The target was a bacterial DUF5606 domain-containing protein, with this sequence: MEFNKIIAVTGKPGLFEILSQTKTGVIVKSIVDGKRFPITATHNVSLLENIAIYTYEEEVPLAKIFKNIADKEDNKEAISHKESAAKLTEYFSEILPDFDEERVYASNIKKVIQWYNTLAKANFDFNTLAVEAVTAEEEE

The starting binder was a 116-residue nanobody (VHH): QLQLVESGGGLVQAGGSLRLSCTASGSPLKQGWFRQGPGKEREFVAYIFVIFGIPYYADSVKGRFTISRDNAKNTLYLQMNSLKSEDTAVYYCAAQTIETPYTAVWGKGTRVTVSS

Predicted starting complex, target first:
């Protein structure tokens, strides 16, 4: 499972792995239930590799945040995303102490934790998240 | 085999505009632009998630550069407006496929020089 093939789709719970490219979209597999189906250009799609969380100094890639959570939790699940907003925010402050509280909402934090737990349940290898590039790897 | 051919570089005065083109010979998942200025490391400029048409930009170019794609021509464009001297660089087209998610295919680059 490659992190840079993982997408979120607006209006569809969970995360999806891109398996193949079609003329009008992609075929994905749900990470939650393993079901396969098409996602087309009419859907609102986000690549997880391009998501970042604001801090007061810089934007921090989601991959780095997931690696930090995995290090704290020994690659196991984090707290439940169903905890109170206050508890989720307190937890997230331990992961990313300088997050920008004016731009990062409790709903964003809940989503990040939910996504982490989805990947942890699927036995994703968080040690592969030492990647520092946001998009393509540079070559000389 | 995916191949990329850039064009459209040149000399332009500060405040001017330039459009870069990159024609692909295959079906990339992601296609975009990186640049390398004199004495600097290669840096991300912009890319598009090809099928969905979703663009992503570096903070330094947001609002000034627009990435787009003509699917009939299999060609990626970078419209560069309000050019500054710090935009002077060799601009490289890059693409990734589903099969090579961490290994980009690179074009040979096209030089953009912004004079004051």
């Amino acid at each position: 499972m490659e992190f840079n093939k993982i997408i979120a789709v607006t209006g569809k719970p969970g995360l999806f792995e891109i398996l193949s490219q079609t003329k009008t979209g992609v075929i994905v597999k749900s990470i939650v239930d393993g079901k396969r189906f098409p996602i087309t250009a009419t859907h609102n799609v986000s690549l997880l590799e391009n998501i970042a969380i604001y801090t007061y100094e810089e934007e921090v890639p989601l991959a780095k945040i997931f690696k930090n959570i995995a290090d704290k939790e020994d690659n196991k699940e984090a707290i439940s995303h169903k905890e109170s907003a206050a508890k989720l925010t307190e937890y997230f402050s331990e992961i990313l102490p300088d997050f920008d509280e004016e731009r990062v909402y409790a709903s964003n934090i809940k989503k990040v934790i939910q996504w982490y737990n989805t990947l942890a349940k699927a036995n994703f290898d968080f040690n592969t998240l030492a990647v520092e590039a946001v998009t393509a790897e540079e070559e000389e | 085999q995916l191949q990329l051919v850039e064009s459209g570089g040149g000399l332009v005065q500060a405040g001017g505009s330039l459009r870069l083109s990159c024609t692909a010979s295959g079906s990339p998942l992601k296609q975009g632009w990186f640049r390398q200025g004199p004495g600097k490391e290669r840096e991300f400029v912009a890319y598009i998630f090809v099928i969905f048409g979703i663009p992503y930009y570096a903070d330094s170019v947001k609002g000034r550069f627009t990435i787009s794609r003509d699917n009939a021509k299999n060609t990626l464009y970078l419209q560069m407006n309000s050019l500054k001297s710090e935009d002077t660089a060799v601009y490289y087209c890059a693409a990734q496929t589903i099969e090579t998610p961490y290994t980009a295919v690179w074009g040979k680059g096209t030089r953009v020089t912004v004079s004051s």

On the target, the site combined strands and loops with a small helical contribution from Thr128 and Glu132. The strands supplied hydrophobic residues (Ile7, Ile18, Leu19, Val26, Ile39, Val45 and Leu47) alongside the polar Ser20, Gln21 and Thr40. The loops were more polar and included Glu2 to Lys5, Thr22, Lys23, Gly25, Ala41, Glu49, Asn50 and Ala136 to Glu139. Residues are numbered sequentially along each chain, without an antibody numbering scheme.

All structures and binding outcomes here were computed, and none was measured in an assay. Each variant was built from the best design so far, called the reference, and ranked against it.

The Phe49→Val/Ala104→Gly variant was built from the starting design and was predicted to be the weaker binder. Both mutations shrank side chains in the binder's complementarity-determining regions (CDRs), position 49 in CDR2 and position 104 in CDR3. Neither design could be placed reliably on the target, so contacts could not explain the difference. The starting design remained the reference.

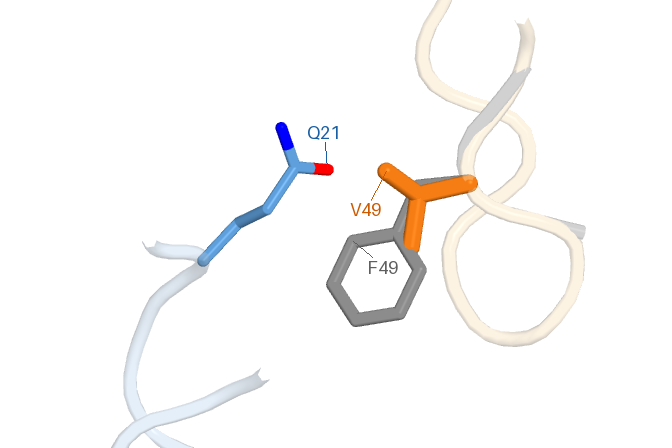
Phe49→Val near target Gln21, with the old binder laid onto the new pose, the old side chain in gray, the new one in orange and the target in blue. In every panel, a dashed line is a polar contact in that particular model; the discussion ignores those that don't recur across predictions.

Ala104→Trp made the nanobody a tighter binder in the prediction. Where the starting design had no dependable placement, this variant settled into a defined one, yet the tryptophan made no consistent contact with the target. Its large ring may have helped indirectly, perhaps by supporting the shape of CDR3. The variant became the reference.

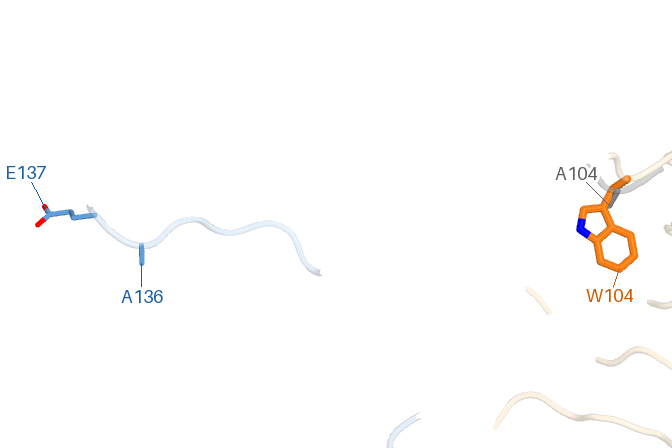
Ala104→Trp, shown with target Ala136 and Glu137.

Lys30→Ser/Tyr102→Leu was expected to weaken the complex greatly. In the reference, Lys30 of CDR1 formed a salt bridge with target Glu49 and a hydrogen bond to the backbone of target Asn4, while Tyr102 of CDR3 lay against target Glu2 and Asn4. The variant had no well-defined binding mode. Serine lacks lysine's reach and charge, and leucine lacks tyrosine's ring and hydroxyl, so either mutation could have done the damage. Neither was kept.

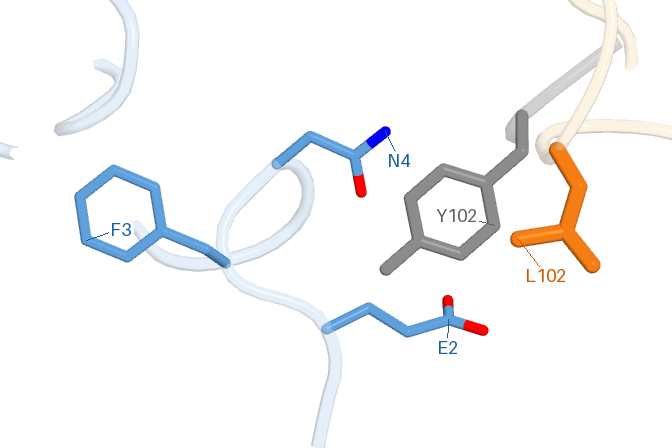
Tyr102→Leu beside target Glu2, Phe3 and Asn4, with the variant laid onto the reference pose.

The Ile51→Gln/Tyr102→Ala variant was computed to be a far weaker binder than the reference. Ile51 of CDR2 had rested against target Gln21 and Gly25, and Tyr102 against target Glu2 and Asn4. With one made polar and the other cut back to a methyl group, the binder's placement became uncertain. Both variants that replaced Tyr102 had fared badly, which suggested that the tyrosine mattered, although each carried a second mutation that could have been responsible.

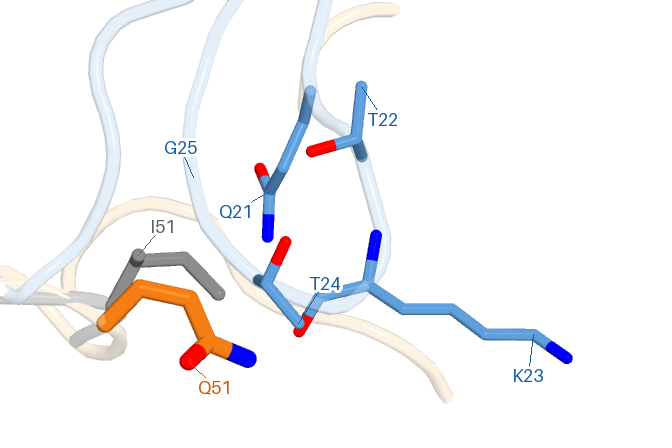
Ile51→Gln beside target Gln21 to Gly25, with the variant laid onto the reference pose.

Pro28→Asn gave a looser binder in the model. Pro28, in CDR1, had hydrogen-bonded through its backbone to target Gln21, and the variant could not be docked with confidence. Asparagine can offer the same backbone carbonyl, so the likelier loss was proline's rigidity, which may have held that group in position. The reference stood.

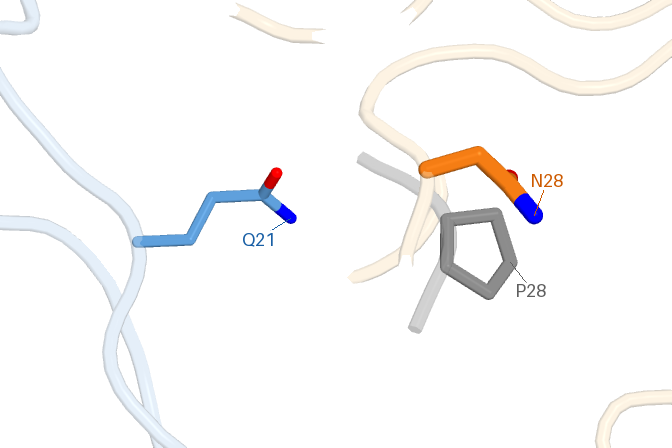
Pro28→Asn, shown with target Gln21.

Leu29→Ser was predicted to weaken the complex severely. This CDR1 leucine had only grazed target Gln21, yet with serine in its place the binder had no settled position. So slight a contact did not account for so large an effect. Leucine's hydrophobic bulk may instead have organized the loop between Pro28 and Lys30, both of which hydrogen-bonded to the target. Leucine was retained.

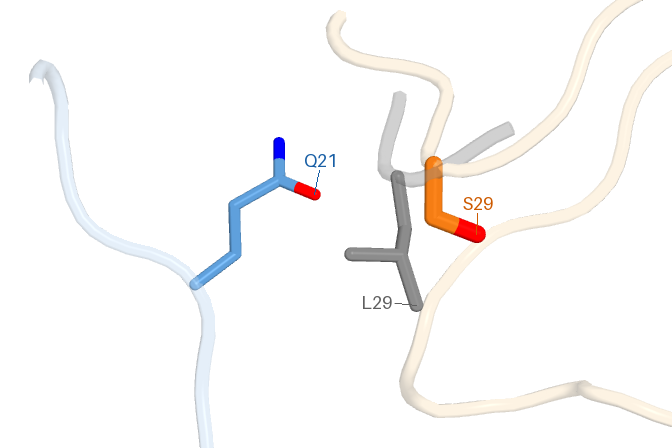
Leu29→Ser, shown with target Gln21.

The Ile51→Val/Thr103→Arg variant was modelled as a stronger binder than the reference. Val51 kept isoleucine's contacts with target Gln21 and Gly25, and position 103 in CDR3 made no lasting target contact as either threonine or arginine. The gains appeared elsewhere: binder Lys30 now lay against target Leu47, and binder Phe52 against target Gly25. The smaller valine may have let CDR2 sit closer, or arginine's charge may have suited the acidic residues around the site, but the two effects were not separated. Both mutations joined Trp104 in the new reference.

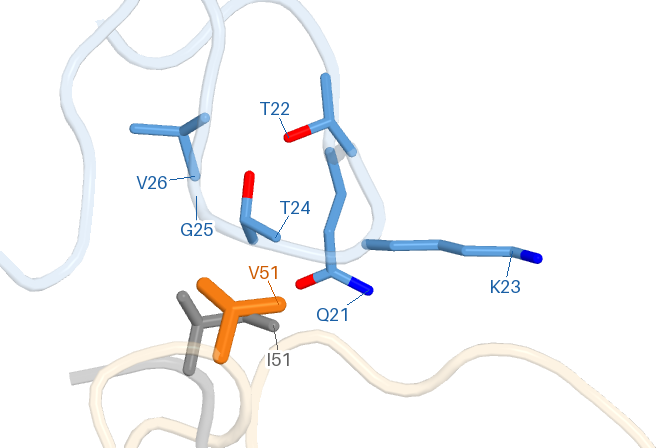
Ile51→Val, shown with the target stretch from Gln21 to Val26.

Tyr56→Asn loosened predicted binding. Tyr56, at the far edge of CDR2, had leaned on target Asn50, and asparagine kept that contact and added a hydrogen bond to it. Binder Val51 also gained a contact with target Thr24, but the recently acquired contacts of Lys30 with target Leu47 and of Phe52 with target Gly25 disappeared. The aromatic ring apparently did more to seat the binder than an extra hydrogen bond could, and the mutation was dropped.

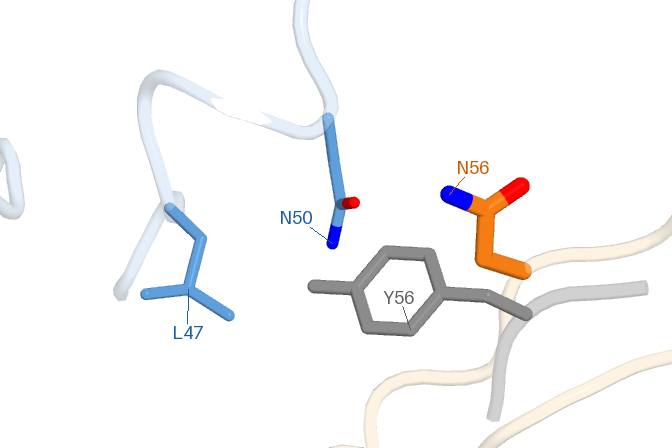
Tyr56→Asn, shown with target Leu47 and Asn50.

Lys30→His was expected to leave the complex much weaker. Lysine had been doing several jobs, pairing with target Glu49, hydrogen-bonding to the backbone of target Asn4 and resting against target Leu47. Histidine is shorter and mostly uncharged at neutral pH, and no reliable arrangement of the complex emerged with it. This single mutation suggested that the position needed a long, positive side chain, in keeping with the earlier variant carrying Ser30.

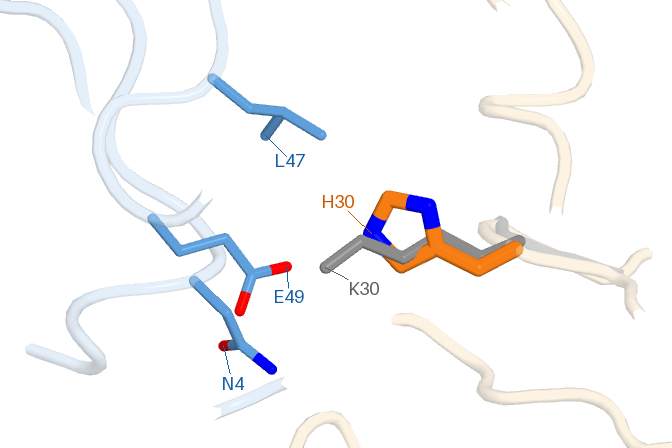
Lys30→His, shown with target Asn4, Leu47 and Glu49.

The Ile54→Leu variant was predicted to bind about as strongly as the reference. At this CDR2 position, both side chains made contact with target Val45. They have the same size and differ in branching, so the contact seemed tolerant of a change in shape. With no clear gain, the reference kept Ile54.

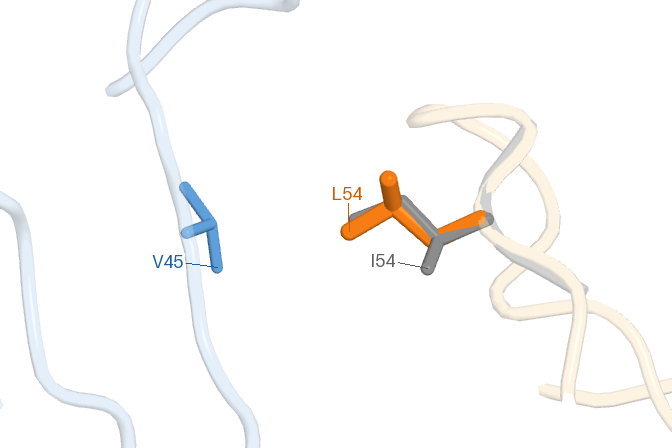
Ile54→Leu, shown with target Val45.

Ile54→Thr made the nanobody a far looser binder in the computation. The isoleucine had met target Val45, whereas the threonine variant had no trustworthy placement. Threonine branches like isoleucine but is smaller and carries a hydroxyl. Read together with the leucine variant, this pointed to hydrophobic bulk, more than branching, as the requirement opposite Val45.

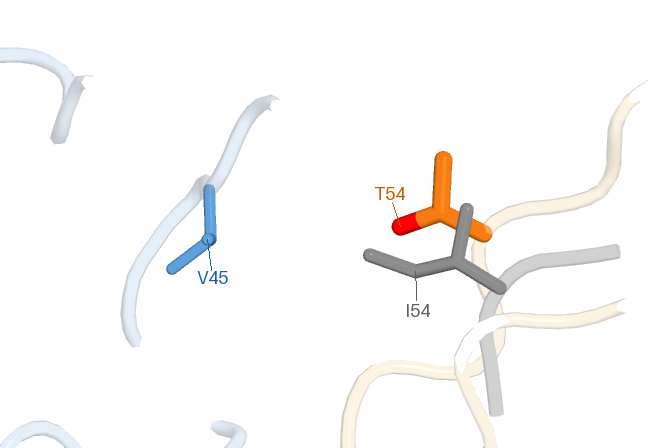
Ile54→Thr, shown with target Val45.

Pro101→Gly was expected to strengthen the complex greatly. Pro101 of CDR3 had pressed against target Glu2 and Lys5 while its backbone hydrogen-bonded to target Asn4. Glycine gave up the packing and kept the hydrogen bond, so the gain did not come from added contact at this position. Proline restricts the backbone and glycine frees it, which may have let the loop meet Asn4 with less strain. Unlike the proline at position 28, this one seemed to have been a hindrance, and Gly101 was carried into the new reference.

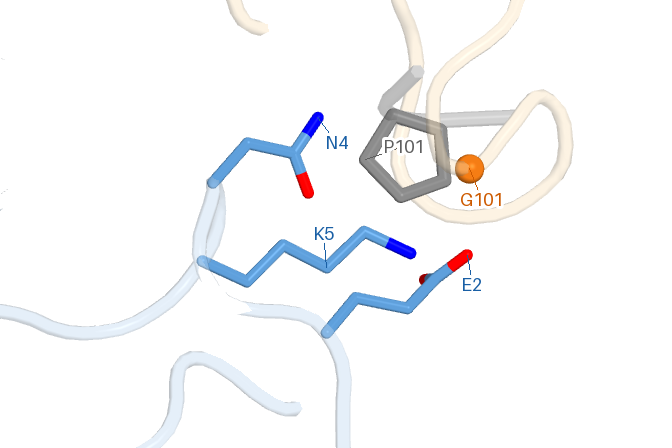
Pro101→Gly, shown with target Glu2, Asn4 and Lys5.

The Ile98→Gln variant was computed to be much the weaker binder. Ile98 of CDR3 had packed against target Ser20 and made a backbone hydrogen bond to target Lys5, and glutamine held neither contact. Binder Gln96 and Gly101 also lost their hydrogen bonds to target Asn4, and binder Ile54 left target Val45. New contacts from Leu29 to target Gln21 and from Tyr102 to target Lys5 did not compensate. Such widespread changes suggested that isoleucine anchored CDR3, and it stayed in the reference.

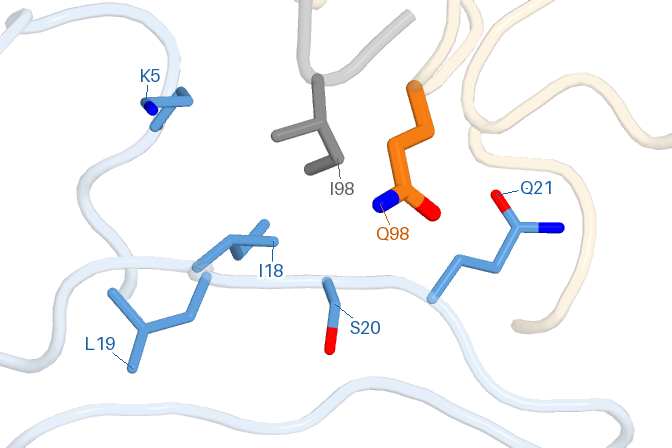
Ile98→Gln, shown with target Lys5 and Ile18 to Gln21.

Phe49→Leu/Phe52→Thr sharply loosened modelled binding. These CDR2 phenylalanines had covered much of the site's hydrophobic surface: Phe49 met target Ile7, Ile18 and Leu47, while Phe52 met target Gly25, Val26, Ile39, Thr40, Ala41 and Val45. The variant could not be positioned with any certainty, probably because the smaller side chains could not fill the same space. The cost could not be divided between the two mutations, and both were discarded.

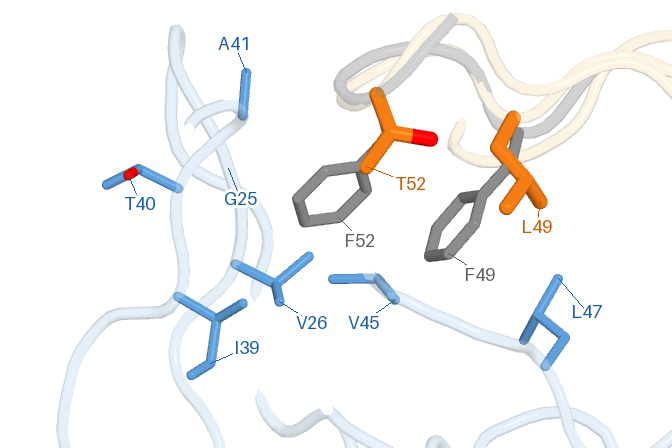
Phe49→Leu/Phe52→Thr near target Gly25, Val26, Ile39 to Ala41, Val45 and Leu47, with the variant laid onto the reference pose.

Leu29→Ile/Ile98→Val was predicted to weaken the complex. Leu29 had only brushed target Gln21 and Val26, whereas isoleucine packed against target Ile18 and Gln21. Val98 kept the contact with target Ser20 and added target Leu19, but lost the backbone hydrogen bond to target Lys5. That bond had also vanished with Gln98, so its loss may have outweighed the extra packing, though a cost from Ile29 could not be excluded. The reference was unchanged.

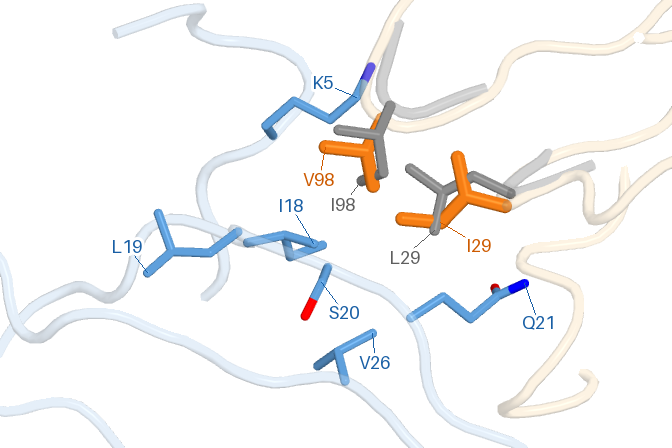
Leu29→Ile/Ile98→Val, shown with target Lys5, Ile18 to Gln21 and Val26.

The best design overall was therefore Ile51→Val/Pro101→Gly/Thr103→Arg/Ala104→Trp, which ranked far above the start in predicted binding and had a confidently modelled interface. Its sequence was: QLQLVESGGGLVQAGGSLRLSCTASGSPLKQGWFRQGPGKEREFVAYIFVVFGIPYYADSVKGRFTISRDNAKNTLYLQMNSLKSEDTAVYYCAAQTIETGYRWVWGKGTRVTVSS

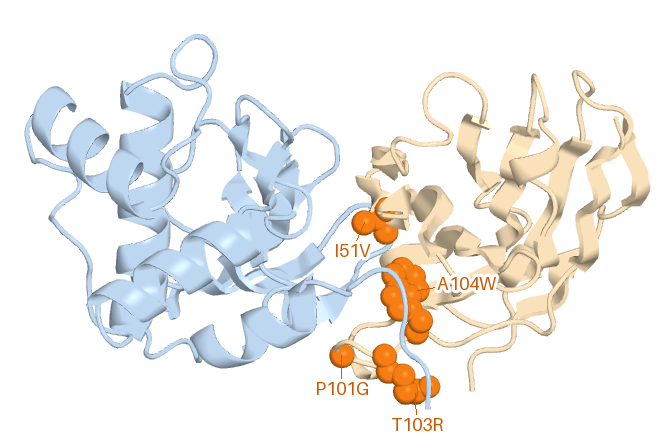
The whole final complex, with the target in pale blue, the binder in pale orange and the side chains that differ from the start as orange spheres.

Against this target, the predictions favored a hydrophobic CDR2 facing the strands. That meant phenylalanines at binder positions 49 and 52, isoleucine or leucine at 54 opposite target Val45, and a compact nonpolar residue at 51 beside target Gln21 and Gly25. Binder Tyr47 and Tyr56 both lay against target Leu47 and Asn50, and Tyr47, which was never varied, also hydrogen-bonded to target Glu49 and Asn50. Likewise untested were the outlying contacts of binder Phe34 and Arg42 with target Ala136 and Glu137, respectively.

For the polar part of the site, the predictions favored a long, positive lysine at binder position 30 reaching target Glu49 and Asn4, preceded by a rigid Pro28 and a hydrophobic Leu29. In CDR3 they favored isoleucine at 98, a flexible glycine at 101 and probably tyrosine at 102, which together with Gln96 hydrogen-bonded to the target from Phe3 to Lys5. Tryptophan at 104 helped without steady contact, while Arg103 was favored only as tested, together with Val51. The changes to avoid, by these predictions, were making the hydrophobic positions polar, shrinking the interface aromatics, replacing Lys30, and trading an established contact for a new one on the assumption that added packing or an added hydrogen bond must help.